How can a protein grip a surface made largely of loops, where prolines and other nonpolar side chains lie among exposed backbone groups? Covering the nonpolar parts releases water, but any polar group buried along with them needs a new hydrogen-bond partner. This was the problem posed by a site on the thiol:disulfide interchange protein DsbD N-terminal domain-containing protein from Bacteroidota.

The target sequence was: MSWGFQSTGIVLLMMLLAPSAWSQNHVSWSGQFDPTTQKIIITGVIDSTWHIYSPKTDAGLGPIALSIQLNEGKGAKKQGNARFSPEPEAYMDENFGGTVYIWEKEVTIYQKVKFPKTCKEIKVTINYMICDDTQCLPPIDVELDIPLNP

The starting design, a minibinder of 94 residues, was: EKEYVRSKDGSLIVDAILNPETGLYRPYIFLETPEGKFLFLGFRDVPEEEYEEIKELIKQGVPPEERAEIEREVKEDPERRLEILERLLRRLRQ

In silico complex, binder last:
Amino acid sequence: MSWGFQSTGIVLLMMLLAPSAWSQNHVSWSGQFDPTTQKIIITGVIDSTWHIYSPKTDAGLGPIALSIQLNEGKGAKKQGNARFSPEPEAYMDENFGGTVYIWEKEVTIYQKVKFPKTCKEIKVTINYMICDDTQCLPPIDVELDIPLNP
Amino acid sequence: EKEYVRSKDGSLIVDAILNPETGLYRPYIFLETPEGKFLFLGFRDVPEEEYEEIKELIKQGVPPEERAEIEREVKEDPERRLEILERLLRRLRQ
Repeated sequence: MSWGFQSTGIVLLMMLLAPSAWSQNHVSWSGQFDPTTQKIIITGVIDSTWHIYSPKTDAGLGPIALSIQLNEGKGAKKQGNARFSPEPEAYMDENFGGTVYIWEKEVTIYQKVKFPKTCKEIKVTINYMICDDTQCLPPIDVELDIPLNP
Repeated sequence: EKEYVRSKDGSLIVDAILNPETGLYRPYIFLETPEGKFLFLGFRDVPEEEYEEIKELIKQGVPPEERAEIEREVKEDPERRLEILERLLRRLRQ
């Protein structure tokens, strides 16, 4: 009790309560900023039986790959390309008539960012296409607000 | 990015990506089946004028009998998907 172990435990529990729009779009998105690496870290938990597409997929084949955009007006900018974890899996997708690269269960996006001192949050738009083995939803946009230093 | 263009009966949806290097749009066209699932019909790269036309055409929608036939054809031979989409667009132009 004297060390603040209770405080540490409470903080850890609260970090798991990020808001989500999971049920309508089959992915629960959350995001945070890591000041040590200067990266935003976005995690998507993907509903069972659904998959989303990696940019490793040949763009001419058709599926819209997972991407993020930083909204203008605050001076925040991407630094370099987004990186994704884990490595996507090869999948023969009858919806597109060829081998694509997908994520099931979970994907994490790492994006290094640069921003002025006055910037208190980064507004991110996540764009993706999601399919199961029988259907594809039209492309989906999800917005997140990622606080930079609260 | 914004809102999809959807037919009045809800049976057709189109959304597009603009390729800034070519100036071409890539419309993605979906058919809603009677079971409420979205069947991907295909895409092709078109100039802006043709994309504007496609947005207007799909507003007509597709009768349930034609939806069932298109679904059957696409599932039996997915390689014909573009042919089937072009046939649908020609019919809607009439």

Nothing was measured at the bench, so the structures and the effects on binding alike are computed predictions.

The binder faced the target with four strands and a helix. It met the target's stretch from Ala59 to Ile64, a loop from Glu94 to Phe96, the strand residue Met129, and a loop from Thr134 to Pro139. Each variant made one change to the template, meaning the best design so far, and was compared with it. At first the template was the starting design.

With threonine in place of Arg26, on the binder's third strand, predicted binding was much weaker. The arginine had donated a hydrogen bond to the backbone of target Ala59. Threonine is polar too, but probably too short to span that gap. The variant could not be placed reliably on the target, and the template kept its arginine.

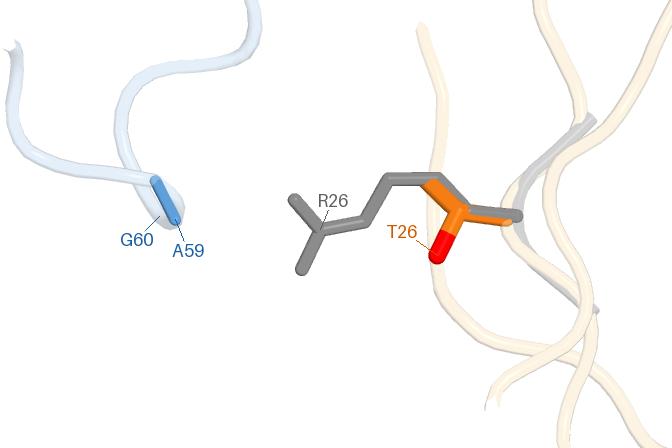
Threonine in place of binder Arg26, overlaid on the template's pose near target Ala59 and Gly60, with the old side chain gray, the new one orange and target residues blue. The close-ups each come from a single predicted structure, whose polar contacts are dashed; the text follows the consensus of the predictions, so the two can differ.

Lysine in place of Arg81, on the binder's third helix, decreased predicted affinity sharply. Arg81 had hydrogen-bonded to the backbone of target Glu94 and Asn95 while resting against Asn95. Lysine preserved the positive charge, yet no dependable complex emerged. This suggested a need for arginine's broad, flat guanidinium group, which can reach neighbouring backbone carbonyls together.

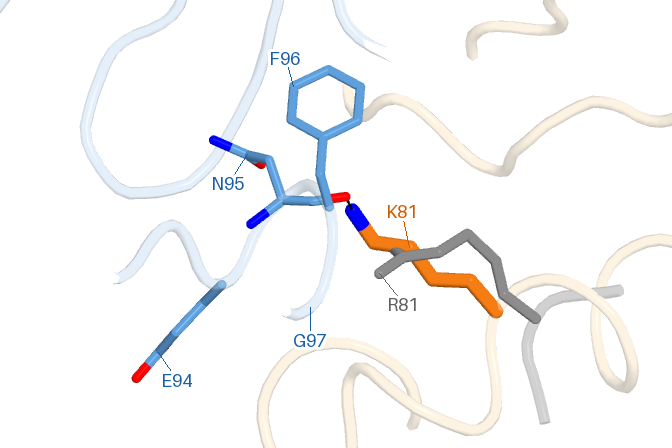
Lysine in place of binder Arg81, beside target Glu94, Asn95 and Phe96.

Leucine in place of the same Arg81 also made predicted binding much weaker, and left the binder's position uncertain. Leucine might have imitated the packing against target Asn95, but its side chain cannot form hydrogen bonds. Apparently neither charge alone nor nonpolar bulk alone satisfied this loop, and Arg81 stayed.

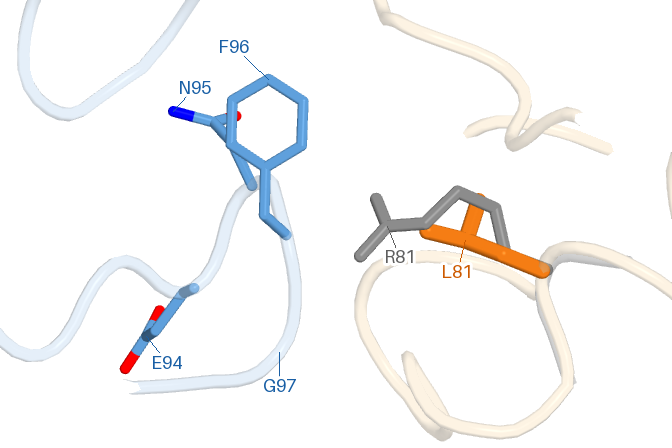
Leucine in place of binder Arg81, overlaid on the template's pose near target Glu94, Asn95 and Phe96.

With methionine in place of Ile13, on the binder's second strand, predicted affinity decreased. Isoleucine had lain against target Pro138, whereas the variant's contacts could not be assigned with confidence. Both side chains are nonpolar, so the difference may have been shape: branched isoleucine offers a firm surface, while flexible methionine gives up more freedom when held still.

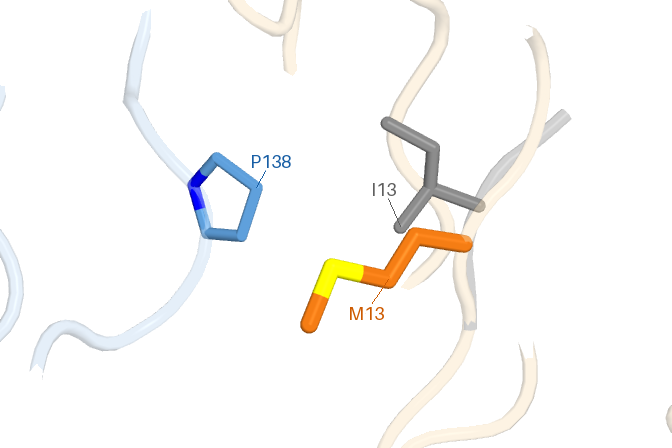
Methionine in place of binder Ile13, next to target Pro138.

Tryptophan in place of Glu1, on the binder's first strand, left predicted binding about the same. Glutamate had made no lasting contact, and the new ring lay against target Pro139. Elsewhere, binder Arg26 gained a hydrogen bond to the backbone of target Gly60, and binder Phe38 and Phe40 met target Leu137 and Cys136, respectively. However, binder Ile13 parted from target Pro138. New contacts did not amount to a net gain, and the change was not kept.

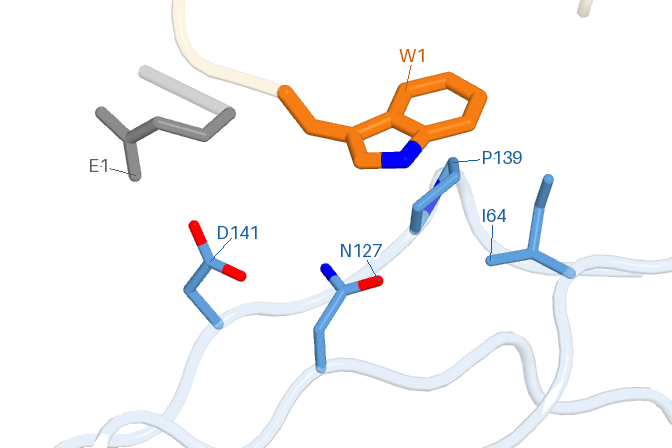
Tryptophan in place of binder Glu1, with target Ile64, Asn127, Pro139 and Asp141.

Methionine in place of Phe30, on the binder's third strand, brought a large decrease in predicted affinity. The phenyl ring had covered the target's loop from Cys136 through Pro139, and without it the model found no trustworthy arrangement. A thin, flexible chain presumably could not replace a broad face that touched successive residues at once.

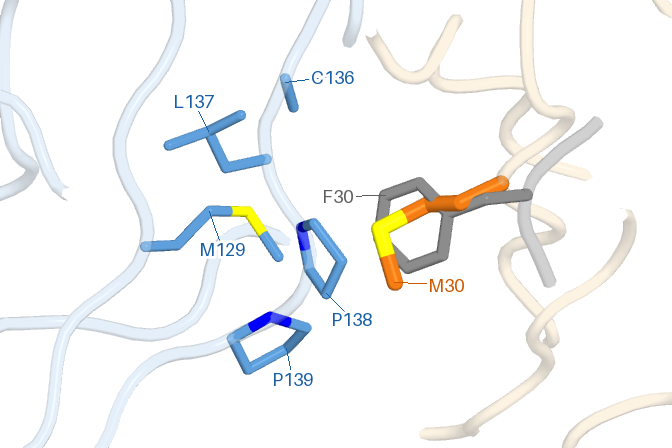
Methionine in place of binder Phe30, with target Met129 and Cys136 through Pro139.

With phenylalanine in place of Tyr28, on the same binder strand, predicted binding was weaker. Tyrosine had hydrogen-bonded to the backbone of target Gly62 and nestled against target Gly62, Ile64 and Met129. The change removed only the hydroxyl, yet the binding mode became uncertain, which pointed to a real contribution from that hydrogen bond.

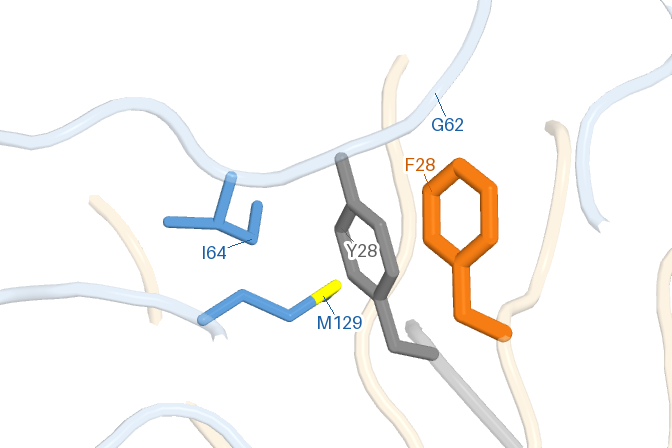
Phenylalanine in place of binder Tyr28, near target Gly62, Ile64 and Met129.

Leucine in place of binder Phe30 left predicted binding far weaker. The ring's contacts with target Cys136 through Pro139 gave way to a complex too uncertain to interpret. Leucine is strongly hydrophobic, but smaller and not flat. Taken with the methionine result, this suggested that the loop favored an aromatic face, a common partner for proline rings.

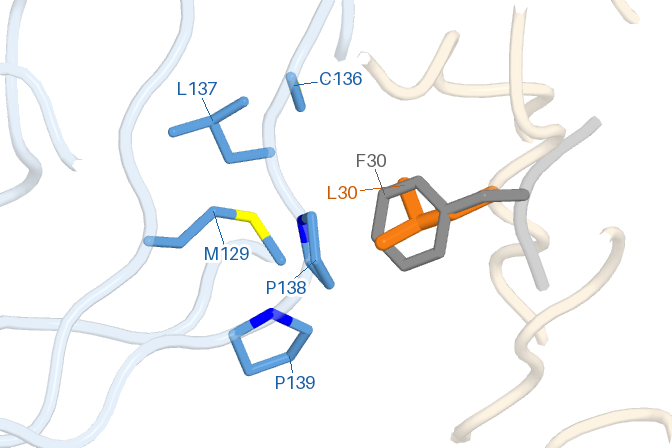
Leucine in place of binder Phe30, beside target Met129 and Cys136 through Pro139.

When glutamate stood in place of binder Tyr28, predicted affinity decreased sharply, and the variant could not be positioned with any assurance. A charged glutamate cannot donate a hydrogen bond to the backbone of target Gly62, and it has no ring to lay against target Ile64 and Met129. Burying a carboxylate beside those nonpolar side chains was probably a further cost.

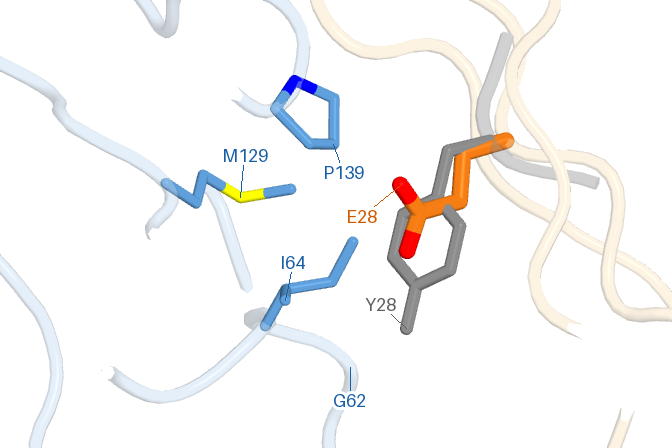
Glutamate in place of binder Tyr28, overlaid on the template's pose near target Gly62, Ile64, Met129 and Pro139.

Valine in place of Phe38, on the binder's fourth strand, greatly decreased predicted affinity. Phe38 had used its backbone to hydrogen-bond with target Gln135 and with the backbone of target Cys136, and it also leaned on target Pro138. Valine has the same backbone groups and suits strands well, but it yielded no convincing complex. The ring's packing may have helped hold those hydrogen bonds in register.

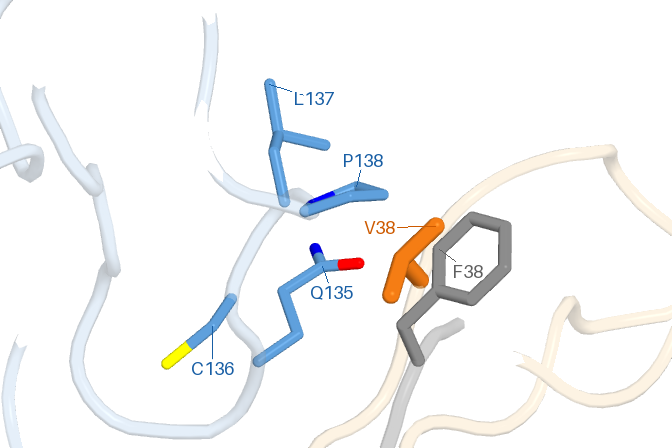
Valine in place of binder Phe38, beside target Gln135, Cys136, Leu137 and Pro138.

Glutamine in place of Phe43, further along that binder strand, made predicted binding much weaker. The ring had rested on target Leu61 and Gly62, where glycine's lack of a side chain allows a close approach. The variant had no well-defined position on the target. A polar amide is costly to strip of water, and was probably a poor cover for this patch.

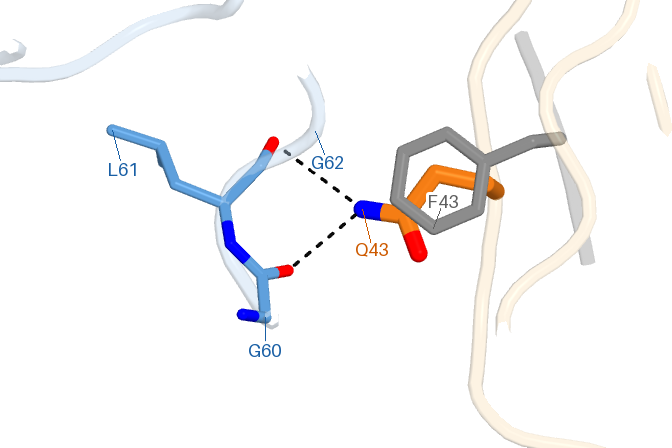
Glutamine in place of binder Phe43, near target Gly60, Leu61 and Gly62.

With glutamate in place of Lys37, also on the binder's fourth strand, predicted affinity increased. Lysine had hydrogen-bonded to target Thr134 and lain against target Gln135, and glutamate kept only the Gln135 contact. Elsewhere, binder Phe38 gained packing with target Leu137, binder Phe40 reached target Cys136, and binder Arg81 added a hydrogen bond to target Asn95. The benefit may have come from a better seating of the wider interface, although similar packing gains had not helped the Trp1 variant. The Glu37 variant became the template.

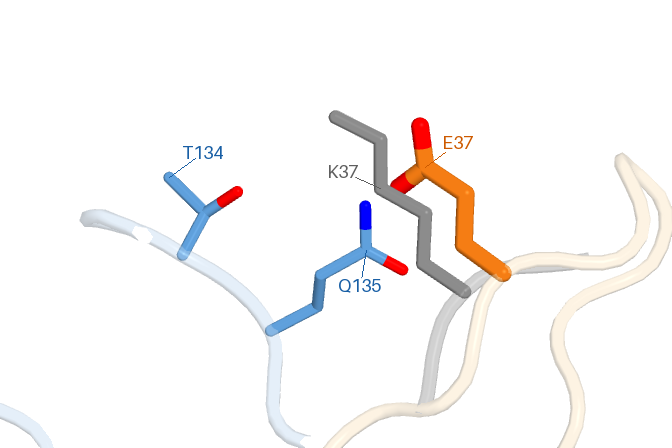
Glutamate in place of binder Lys37, beside target Thr134 and Gln135.

Arginine in place of Lys2, on the binder's first strand, left predicted affinity essentially unchanged. In the new template, lysine touched target Pro139, whereas arginine hydrogen-bonded to target Asn127 instead. The exchange of packing for a polar contact appeared to be an even trade, and Lys2 was retained.

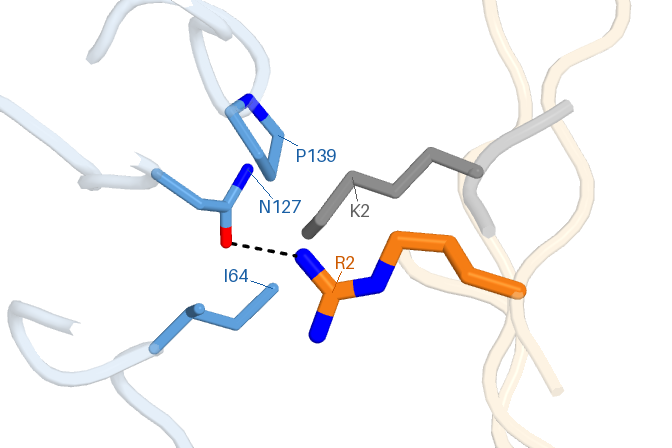
Arginine in place of binder Lys2, with target Ile64, Asn127 and Pro139.

Asparagine in place of binder Tyr28 gave much weaker predicted binding, with no reliable placement on the target. Its amide can donate a hydrogen bond, but probably fell short of the backbone of target Gly62. It also offered little to replace the ring against target Ile64 and Met129.

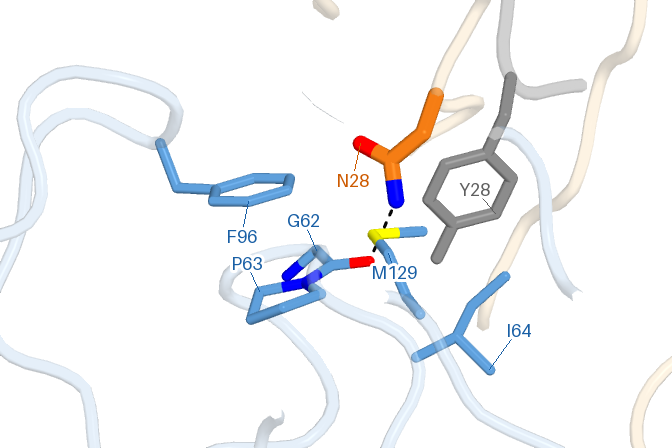
Asparagine in place of binder Tyr28, near target Gly62, Ile64 and Met129.

Tyrosine in place of binder Phe30 decreased predicted affinity. The ring still lay across target Cys136, Leu137 and Pro138, but it lost target Pro139. The added hydroxyl found no hydrogen-bond partner on the target and may have nudged the ring aside. Keeping an aromatic ring seemed less damaging than losing it, but phenylalanine remained in the template.

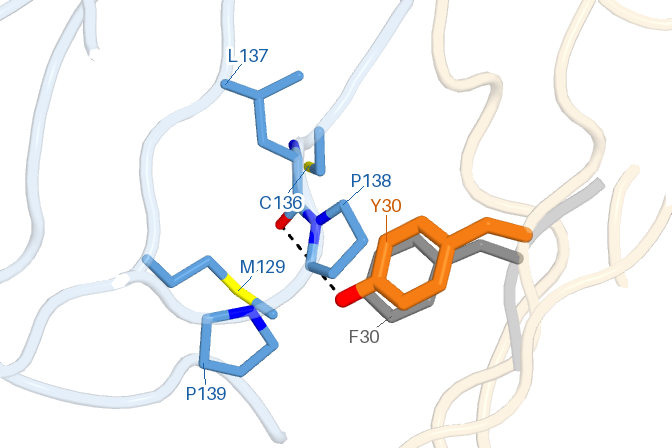
Tyrosine in place of binder Phe30, with target Met129 and Cys136 through Pro139.

With histidine in place of binder Tyr28, predicted affinity decreased steeply. No secure arrangement replaced tyrosine's contacts with target Gly62, Ile64 and Met129. Histidine is aromatic and can donate a hydrogen bond, but it is shorter and more polar. The changes at this position together suggested a need for both a large nonpolar ring and a donor at its far end.

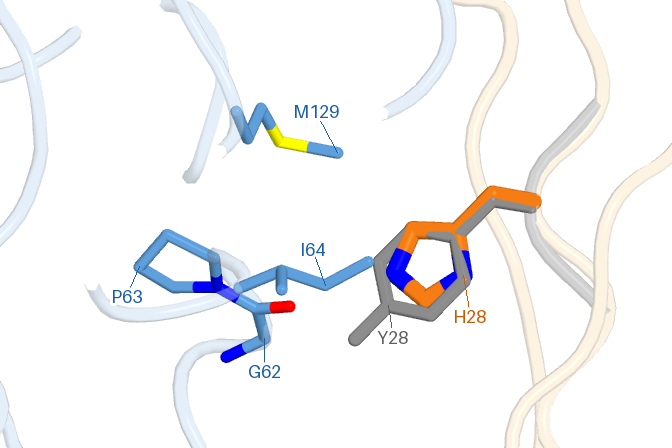
Histidine in place of binder Tyr28, overlaid on the template's pose near target Gly62, Pro63, Ile64 and Met129.

Isoleucine in place of binder Glu37 made predicted binding weaker. Isoleucine still touched target Gln135, and binder Arg26 gained a hydrogen bond to the backbone of target Gly60. However, the backbone of binder Phe38 lost its hydrogen bond to target Gln135. A branched, nonpolar neighbour may have displaced the glutamine's amide, and Glu37 stayed.

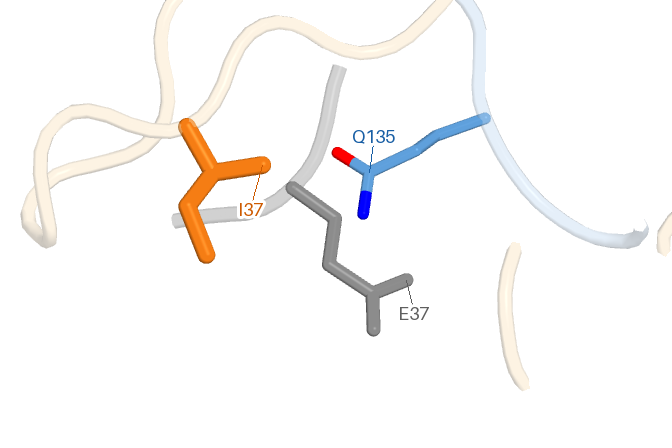
Isoleucine in place of binder Glu37, next to target Gln135.

Tyrosine in place of Asp15, on the binder's second strand, made predicted binding much stronger. Aspartate had only grazed target Pro139, while tyrosine settled against both Pro139 and target Ile64. The likely explanation was that a short, charged group beside nonpolar surface had given way to a ring wide enough to bridge two segments of the target. This change was kept.

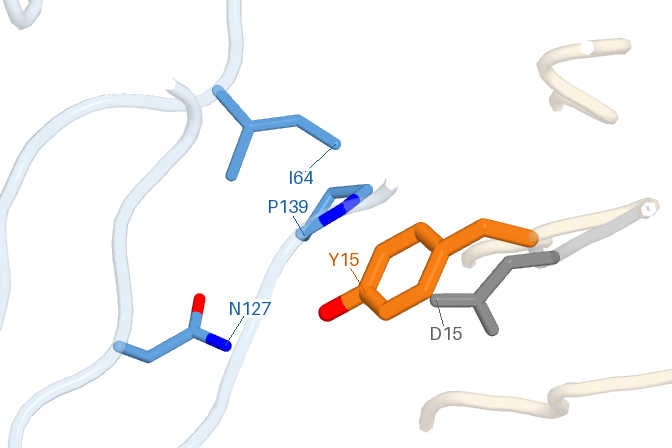
Tyrosine in place of binder Asp15, with target Ile64, Asn127 and Pro139.

The best design overall carried tyrosine in place of Asp15 and glutamate in place of Lys37. Its predicted binding was much stronger than that of the starting design, and its interface was modelled with confidence.

Its sequence was: EKEYVRSKDGSLIVYAILNPETGLYRPYIFLETPEGEFLFLGFRDVPEEEYEEIKELIKQGVPPEERAEIEREVKEDPERRLEILERLLRRLRQ

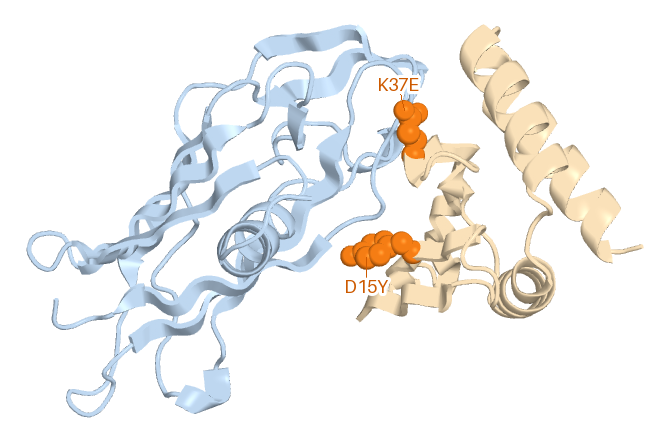
The whole final complex, with the target pale blue, the binder pale orange, and the changed binder side chains Tyr15 and Glu37 as orange spheres.

Against this target, the predictions favored strands bearing aromatic rings. Binder Phe30 covered target Met129 and Cys136 through Pro139, binder Phe38 combined backbone hydrogen bonds with packing on that loop, binder Phe43 covered target Leu61 and Gly62, and binder Tyr15 joined target Ile64 to Pro139. Isoleucine was preferred to methionine at binder position 13. Binder Ile17 and Phe40 added packing but were never varied, and binder Lys2 ended in a salt bridge with target Asp141 whose worth was not isolated.

The predictions also favored long hydrogen-bond donors directed at the target's backbone, namely binder Arg26, Tyr28 and Arg81, and glutamate over lysine or isoleucine at binder position 37. They argued against shortening those donors, removing the hydroxyl of Tyr28, adding one to Phe30, or exchanging the binder's interface rings for smaller or more flexible side chains.